An exposed phenylalanine, set on a strand and surrounded by binder side chains, marks this site on Stage V sporulation protein G from Lachnospiraceae. The binder is a 64-residue minibinder with three helices. All structures and binding outcomes described here are computed predictions, not measurements.

Target sequence: MKENNAMNTDNTGSMDIKVTVTPMQNQEGCLKANASFILNGAFKVTGIRIGISQKGNVFVSMPDYKTGRLDDAGKDIYQDIAYPVTRQFRQELYDAVVKEFNSVVEWEEKKI

Starting binder: SIDEIAFIFEEYNIKTKEDLKDLEKDYEKLGFPGMKDRAKEWLNNFKEVRKELVKKYGDEFKLN

Here is the predicted structure of the unmutated complex.
Amino acid sequence: MKENNAMNTDNTGSMDIKVTVTPMQNQEGCLKANASFILNGAFKVTGIRIGISQKGNVFVSMPDYKTGRLDDAGKDIYQDIAYPVTRQFRQELYDAVVKEFNSVVEWEEKKI
Amino acid sequence: SIDEIAFIFEEYNIKTKEDLKDLEKDYEKLGFPGMKDRAKEWLNNFKEVRKELVKKYGDEFKLN
Repeated sequence: MKENNAMNTDNTGSMDIKVTVTPMQNQEGCLKANASFILNGAFKVTGIRIGISQKGNVFVSMPDYKTGRLDDAGKDIYQDIAYPVTRQFRQELYDAVVKEFNSVVEWEEKKI
Repeated sequence: SIDEIAFIFEEYNIKTKEDLKDLEKDYEKLGFPGMKDRAKEWLNNFKEVRKELVKKYGDEFKLN
């Protein structure tokens, strides 16, 4: 069997990502929404935060926690709880979150 | 991780130390302390970060 093996082909990039965005009640600050996603209908991640910088860039923060340790400056150290480990999936997740965020914002603006 | 750095540098068009300083300030204003601290670490180690980006992802990350 000289089969060119499809196993040599990376089977990434086909994950199903279902995003839910919940806008903040207070829209006066830079932080605009919370988000969650369900991966392949089977695994949920919550605690994603979405903000907009003064330049208009959309920032997406993965859930983290305060470790209780301090850095050299005496500030608390934080660590991500869940995050993409590949550049490709990080882009896919970011794009999915931003797409849903924009959809929710557009809907809210038309809800007069 | 270097994959996170590659994504962030591309998405936010980070090419110089000044861009990283701006990124750190953006994370601070947003209230993302973990990301702020990572951006500061990348700024402080910019030459090594760039070297690792070029090593893994090639010339797209050759920055001055």

In the starting complex, that phenylalanine, target Phe59, meets binder Tyr12, Leu23, Asp26, Tyr27, Leu30 and Phe32. The binder's first helix also lies against a target helix carrying Arg87, Arg90, Gln91 and Tyr94. Each mutant is made from, and compared with, the current lead, which is initially the starting binder.

## Asp3Glu

Asp3Glu gives a predicted gain and becomes the current lead. Near the start of the first helix, the aspartate rests against target Arg87, whereas glutamate reaches Thr86 as well. The extra methylene probably improves the fit while preserving the negative charge, although a salt bridge from binder Glu4 to target Arg90 is lost.

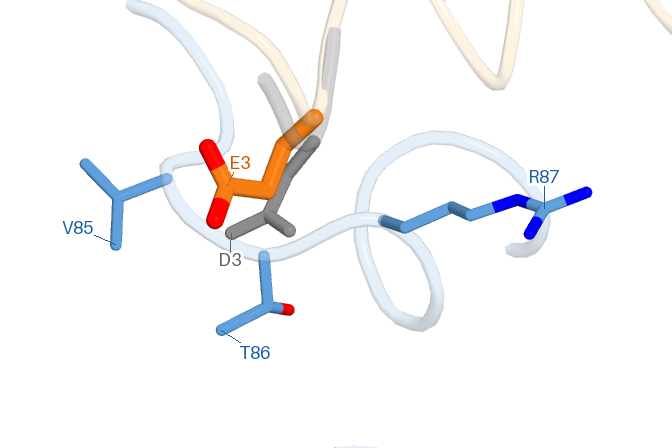
Asp3Glu, with the old side chain in gray, the new one in orange, and target Val85, Thr86 and Arg87 in blue. Dashes in these pictures mark polar contacts in a single prediction; the discussion ignores those that don't recur across predictions.

## Phe32Thr

Phe32Thr brings a predicted loss and is dropped. From the loop after the second helix, the phenylalanine lies against target Leu31, Arg49 and Ser61; threonine only grazes the latter two. A small polar side chain apparently cannot cover this surface, and new contacts elsewhere do not compensate.

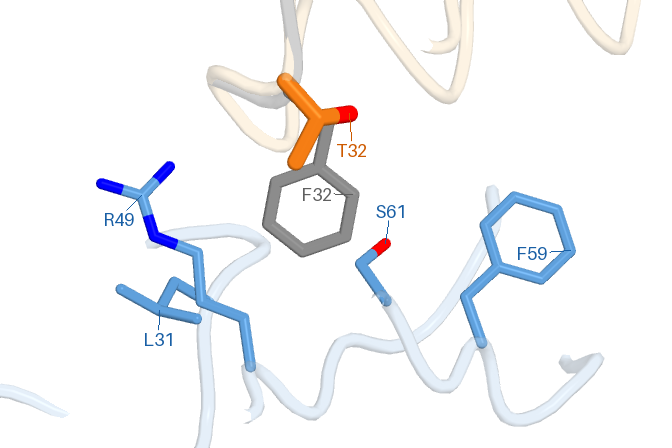
Phe32Thr beside target Leu31, Arg49, Phe59 and Ser61.

## Asn13Lys/Phe32Leu/Asp37Ser

The outcome for Asn13Lys/Phe32Leu/Asp37Ser is a predicted loss, so the lead stands. Binder Leu32 retains target Arg49 and Ser61 but misses Leu31, and Ser37, in the binder's third helix, gives up a salt bridge to target Lys75. Loop position 13 has no stable target contact in either form. The individual effects cannot be separated.

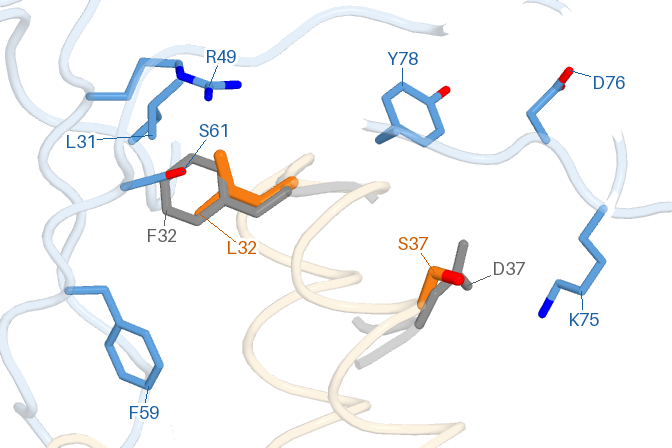
Phe32Leu and Asp37Ser with target residues including Leu31, Arg49, Ser61 and Lys75.

## Lys29Asn/Leu30Phe/Asp37Ser

Lys29Asn/Leu30Phe/Asp37Ser produces a large predicted loss and is discarded. In the second helix, position 29 loses its hydrogen bond to target Gln54, while Phe30 adds target Ile52 and Ser53 to the leucine's contacts with Cys30, Gly51 and Phe59. The bridge to target Lys75 disappears, as does packing of binder Tyr12 on target Asn57 and binder Asp26 on target Ser53. The larger ring may displace its neighbors, but it is not tested alone.

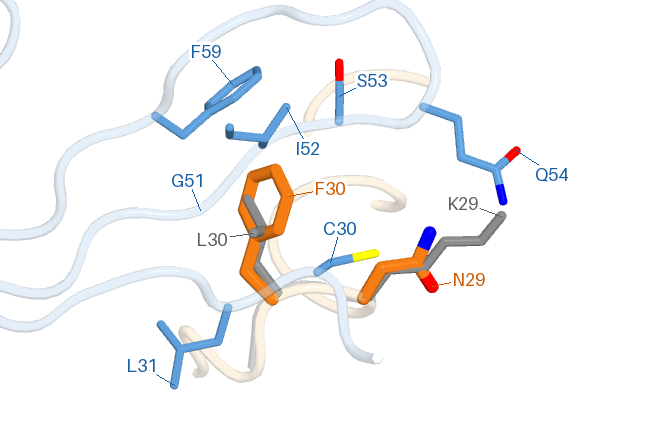
Leu30Phe and Lys29Asn near target Cys30, Gly51, Ile52, Ser53, Gln54 and Phe59.

## Gly31Gln

A large predicted loss follows from Gly31Gln, which is not kept. This loop glycine only brushes target Arg49 in the lead, and the mutant cannot be placed reliably on the target. Contacts do not explain the result; the loop may need a backbone shape that glycine adopts most easily.

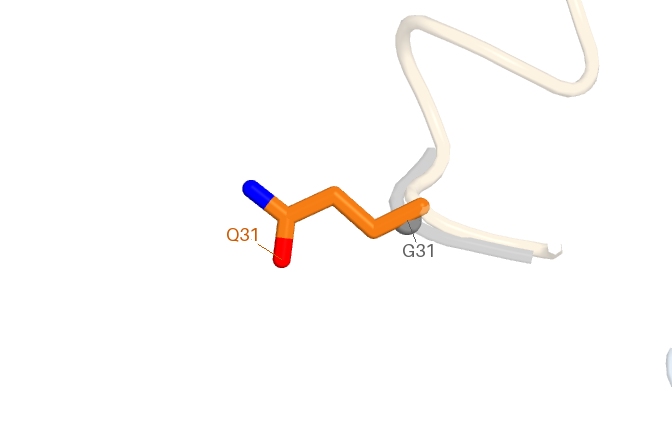
Gly31Gln, with no target residue near enough to be drawn.

## Glu11Asp

Glu11Asp also causes a large predicted loss, leaving the lead in place. In the first helix, Glu11 hydrogen-bonds to target Gln91 and lies against Tyr94, close to the like-charged Asp95. The mutant has no dependable modelled arrangement. Aspartate keeps the charge but may be too short to maintain the favorable contacts.

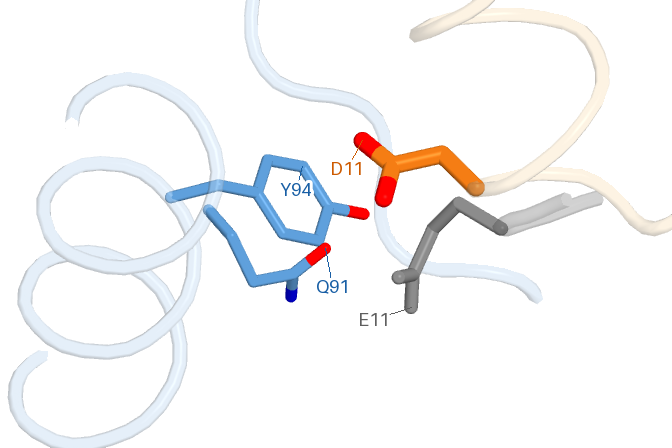
Glu11Asp with target Gln91 and Tyr94.

## Glu3Val

Glu3Val is set aside after a predicted loss. Valine touches target Thr86 and Arg87 just as glutamate does, so the contact partners offer no explanation. Since glutamate also outperforms aspartate here, length and negative charge together may suit the neighboring arginine.

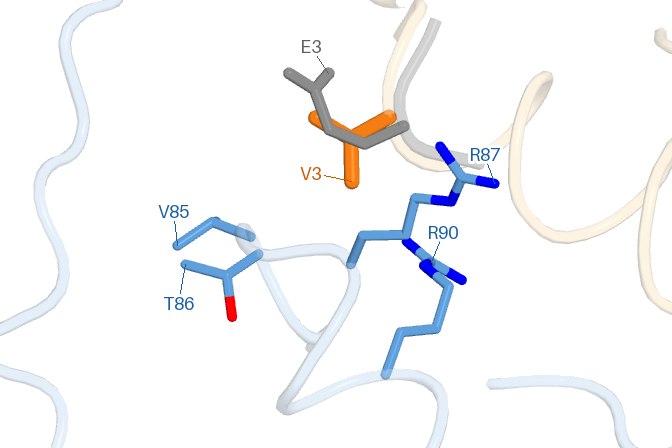
Glu3Val alongside target Val85, Thr86, Arg87 and Arg90.

## Ala6Gly/Lys29Arg/Gly31Asn

For Ala6Gly/Lys29Arg/Gly31Asn the predicted loss is large, and none of the mutations is retained. Binder Gly6 loses most of alanine's contact with target Arg87. Arg29 lies against target Cys30 and Gln54 without lysine's hydrogen bond, and the Asn31 backbone gains a hydrogen bond to target Arg49. Introducing glycine into a helix and removing it from a loop could each destabilize the binder.

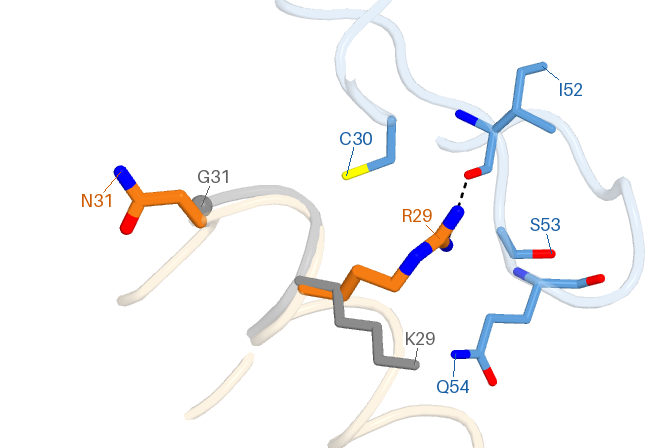
Lys29Arg and Gly31Asn with target Cys30, Ile52, Ser53 and Gln54.

## Phe7Arg

Phe7Arg results in a large predicted loss and is rejected. The phenylalanine projects from the first helix onto target Arg90, Gln91 and Tyr94, while the mutant's placement is too uncertain to assign contacts. Arginine probably both removes a useful aromatic surface and brings positive charge to an arginine-bearing helix.

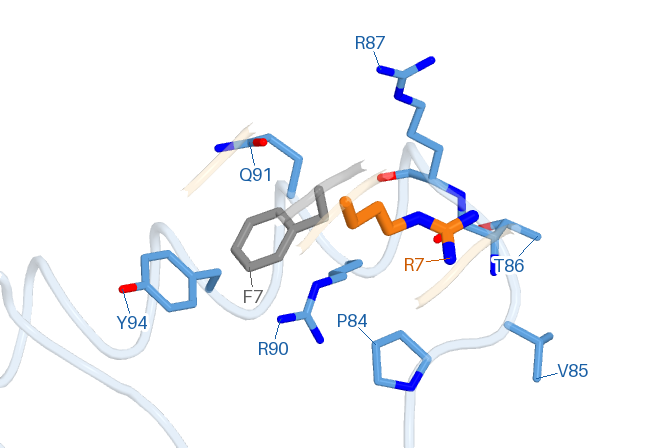
Phe7Arg among target residues including Arg87, Arg90, Gln91 and Tyr94.

## Asp37Tyr

Asp37Tyr leaves predicted binding essentially unchanged and is not adopted. The salt bridge to target Lys75 gives way to packing against target Asp71. Either the two interactions are of similar value or this third-helix position contributes little.

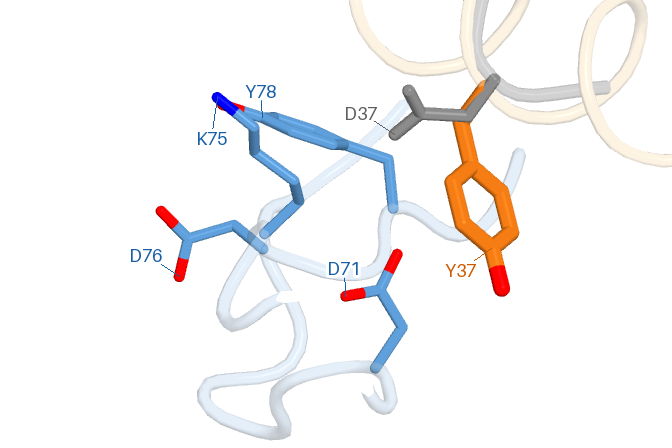
Asp37Tyr near target Asp71, Lys75, Asp76 and Tyr78.

## Glu11Gln

Glu11Gln yields a predicted gain and joins Asp3Glu in the current lead. Glutamine preserves the hydrogen bond to target Gln91 and the contact with Tyr94, but no longer puts a negative charge near target Asp95. Relief of that repulsion is the likely benefit. Read alongside Glu11Asp, the result suggests that this position needs glutamate's reach without its charge.

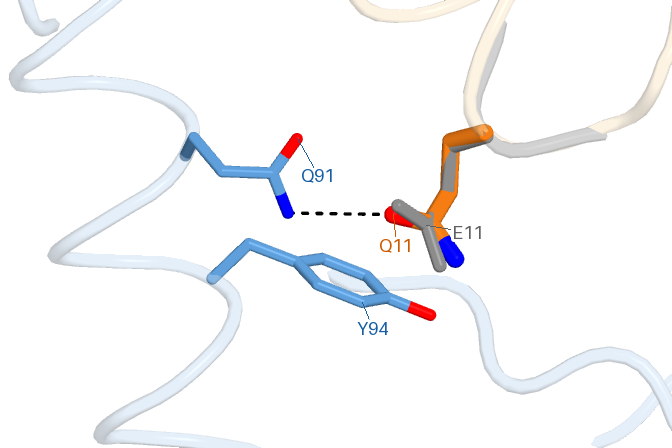
Glu11Gln beside target Gln91 and Tyr94.

## Gly34Ala

Gly34Ala makes no appreciable difference to the prediction, and the lead keeps glycine. Early in the third helix, the added methyl group turns a glancing approach to target Asp64 and Tyr78 into packing. There seems to be room for it, but little benefit.

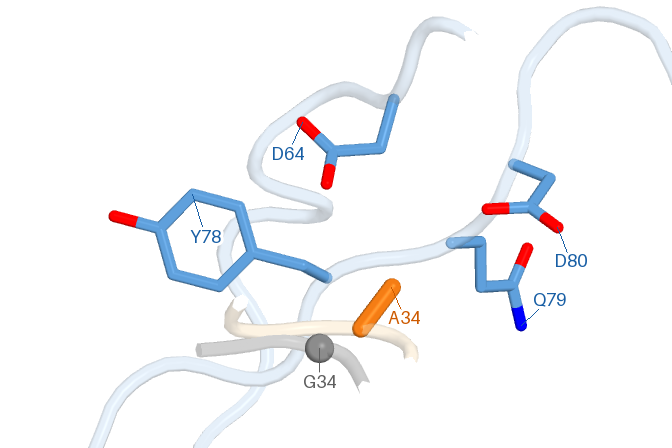
Gly34Ala with target Asp64, Tyr78, Gln79 and Asp80.

## Tyr12Val/Asp37His/Lys40Asn

Tyr12Val/Asp37His/Lys40Asn shows a large predicted loss and is dropped. At the end of the first helix, valine still meets target Phe59 but lacks tyrosine's contact with Asn57 and its hydrogen bond to the Val58 backbone. In the third helix, His37 trades the salt bridge to target Lys75 for packing and forms a hydrogen bond to target Asp71, while Asn40 replaces a like-charge approach to Lys75 with a hydrogen bond. The missing tyrosine is a plausible cause, though no mutant isolates it.

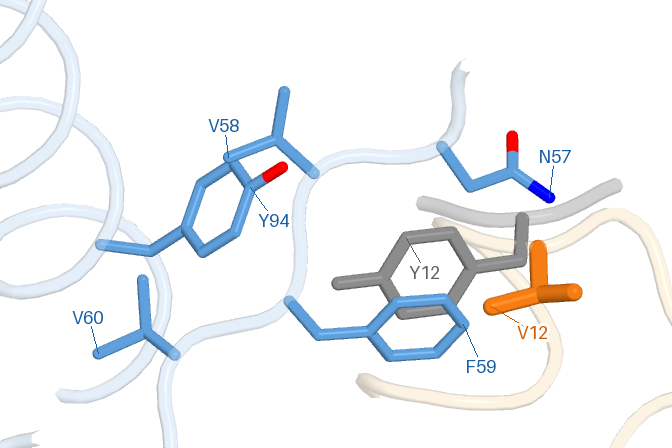
Tyr12Val with target Asn57, Val58, Phe59, Val60 and Tyr94.

## Asp26Asn

With Asp26Asn comes a large predicted loss, so aspartate stays. This second-helix residue lies against target Ser53 and Phe59; asparagine keeps only Phe59, and binder Tyr12 loses contact with target Asn57. These modest changes do not fully explain the size of the loss. The negative charge may help position the helix, perhaps through attraction to nearby target Lys55.

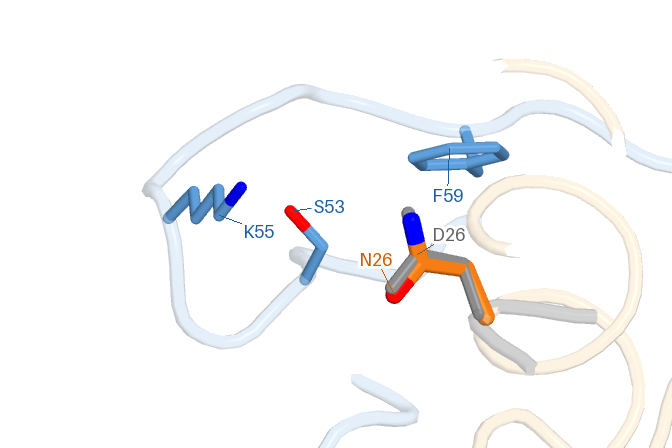
Asp26Asn near target Ser53, Lys55 and Phe59.

## Asp22Glu

Asp22Glu is predicted to be about neutral and is not carried forward. From the second helix, aspartate scarcely reaches target Lys55 in the current lead, whereas glutamate rests against it. Closer contact with this loop lysine seems to be worth little.

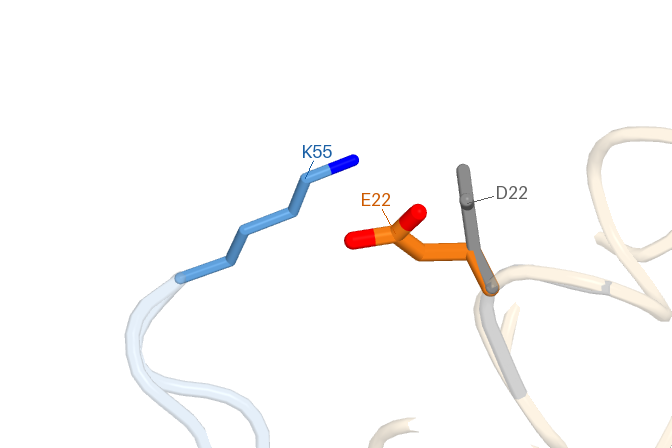
Asp22Glu next to target Lys55.

## Leu30Phe/Phe32Ser/Glu60Gln

Leu30Phe/Phe32Ser/Glu60Gln incurs a large predicted loss and is discarded. Binder Phe30 spreads beyond the leucine's footprint onto target Leu31, Arg49, Ile50 and Ser61, and its backbone hydrogen-bonds to Arg49. Ser32, however, retains only faint contact with target Arg49 and Ser61, and Gln60, in the binder's terminal loop, loses the salt bridge to target Arg87. Broader packing at position 30 apparently cannot offset the accompanying changes, and may carry its own cost.

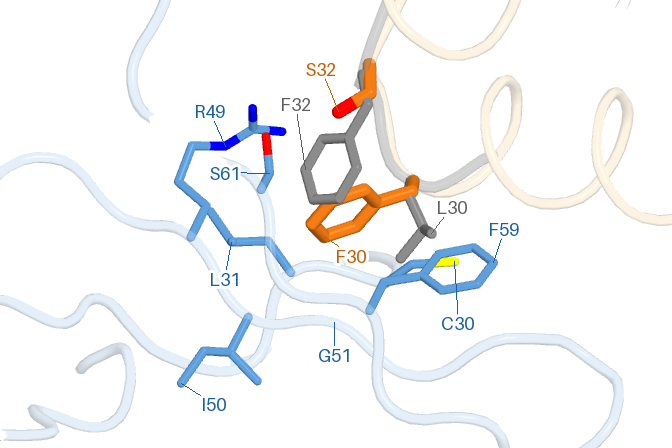
Leu30Phe and Phe32Ser with target Cys30, Leu31, Arg49, Ile50, Gly51, Phe59 and Ser61.

## Ala6Arg

Ala6Arg leads to a large predicted loss, and alanine is retained. The small first-helix residue fits against target Arg87, whereas arginine places a bulky positive group beside it. Binder Tyr57, Glu60 and Phe61 all lose their contacts with Arg87, suggesting that repulsion and crowding disrupt the whole cluster.

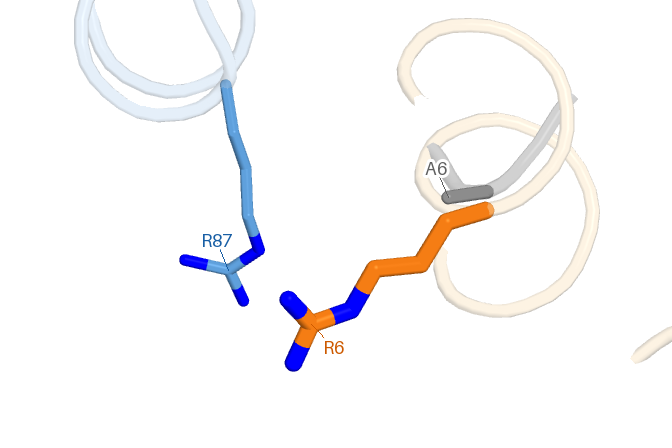
Ala6Arg beside target Arg87.

## Asp22Asn

Asp22Asn brings neither a predicted gain nor a loss, and the lead is unchanged. Aspartate's marginal contact with target Lys55 vanishes, and asparagine finds no consistent partner. Together with Asp22Glu, this points to a tolerant position.

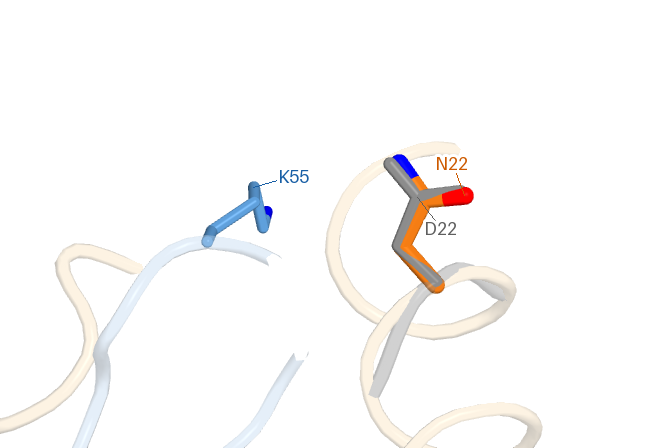
Asp22Asn with target Lys55.

## Glu24Ile/Lys29Glu/Arg38Lys

Glu24Ile/Lys29Glu/Arg38Lys delivers a predicted gain and becomes the current lead. Position 24, in the second helix, has no lasting target contact before or after. Glu29 loses the hydrogen bond to target Gln54 and only skims that residue and Cys30, while Lys38 preserves the third helix's salt bridge to target Asp80. Elsewhere, binder Glu4 regains its bridge to target Arg90. That bridge or the altered surface charge may help, but no single mutation can be credited.

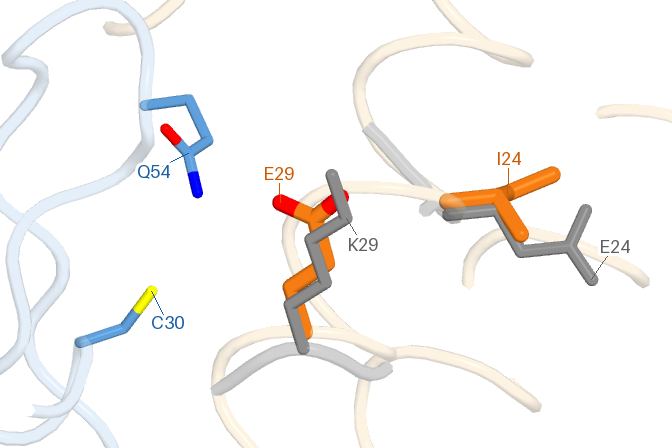
Lys29Glu and Glu24Ile with target Cys30 and Gln54.

## The resulting design

This last mutant is the best overall, with a large predicted gain over the start and a confidently modelled interface. It carries Asp3Glu/Glu11Gln/Glu24Ile/Lys29Glu/Arg38Lys.

Final binder: SIEEIAFIFEQYNIKTKEDLKDLIKDYEELGFPGMKDKAKEWLNNFKEVRKELVKKYGDEFKLN

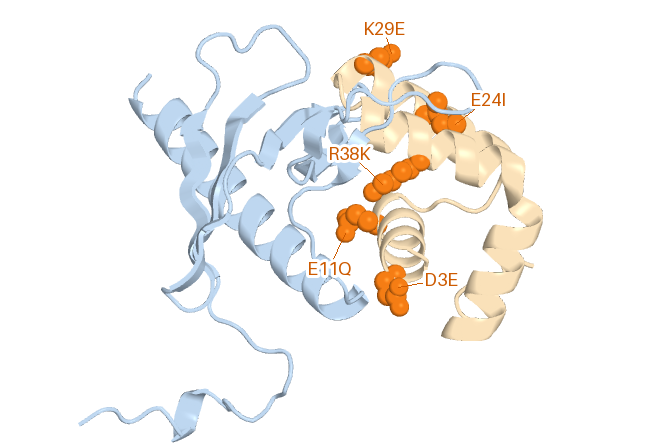
The final complex, with the target in pale blue, the binder in pale orange, and side chains that differ from the start as orange spheres.

Along the target helix, the predictions favor an aromatic ring at binder position 7 against target Arg90, Gln91 and Tyr94, and a neutral glutamine at 11 long enough to reach Gln91. Target Arg87 is best accommodated by glutamate at binder position 3 and a small alanine at 6, with binder Glu10, Tyr57, Glu60 and Phe61 completing its surroundings.

Around target Phe59 and the adjoining strands, the favored binder keeps aspartate at 26, glycine at 31 and a large aromatic side chain at 32. It also keeps a hydrogen-bonding tyrosine at 12 and leucine at 30, although the evidence for these comes from combined mutations. A positive side chain at 38 pairs with target Asp80, while positions 22, 34 and 37 tolerate the single substitutions tried.

The predictions argue against arginine at binder position 6 or 7, an acidic side chain at 11 (especially a short one), neutralizing position 26, replacing the glycine at 31, and shrinking the side chain at 32.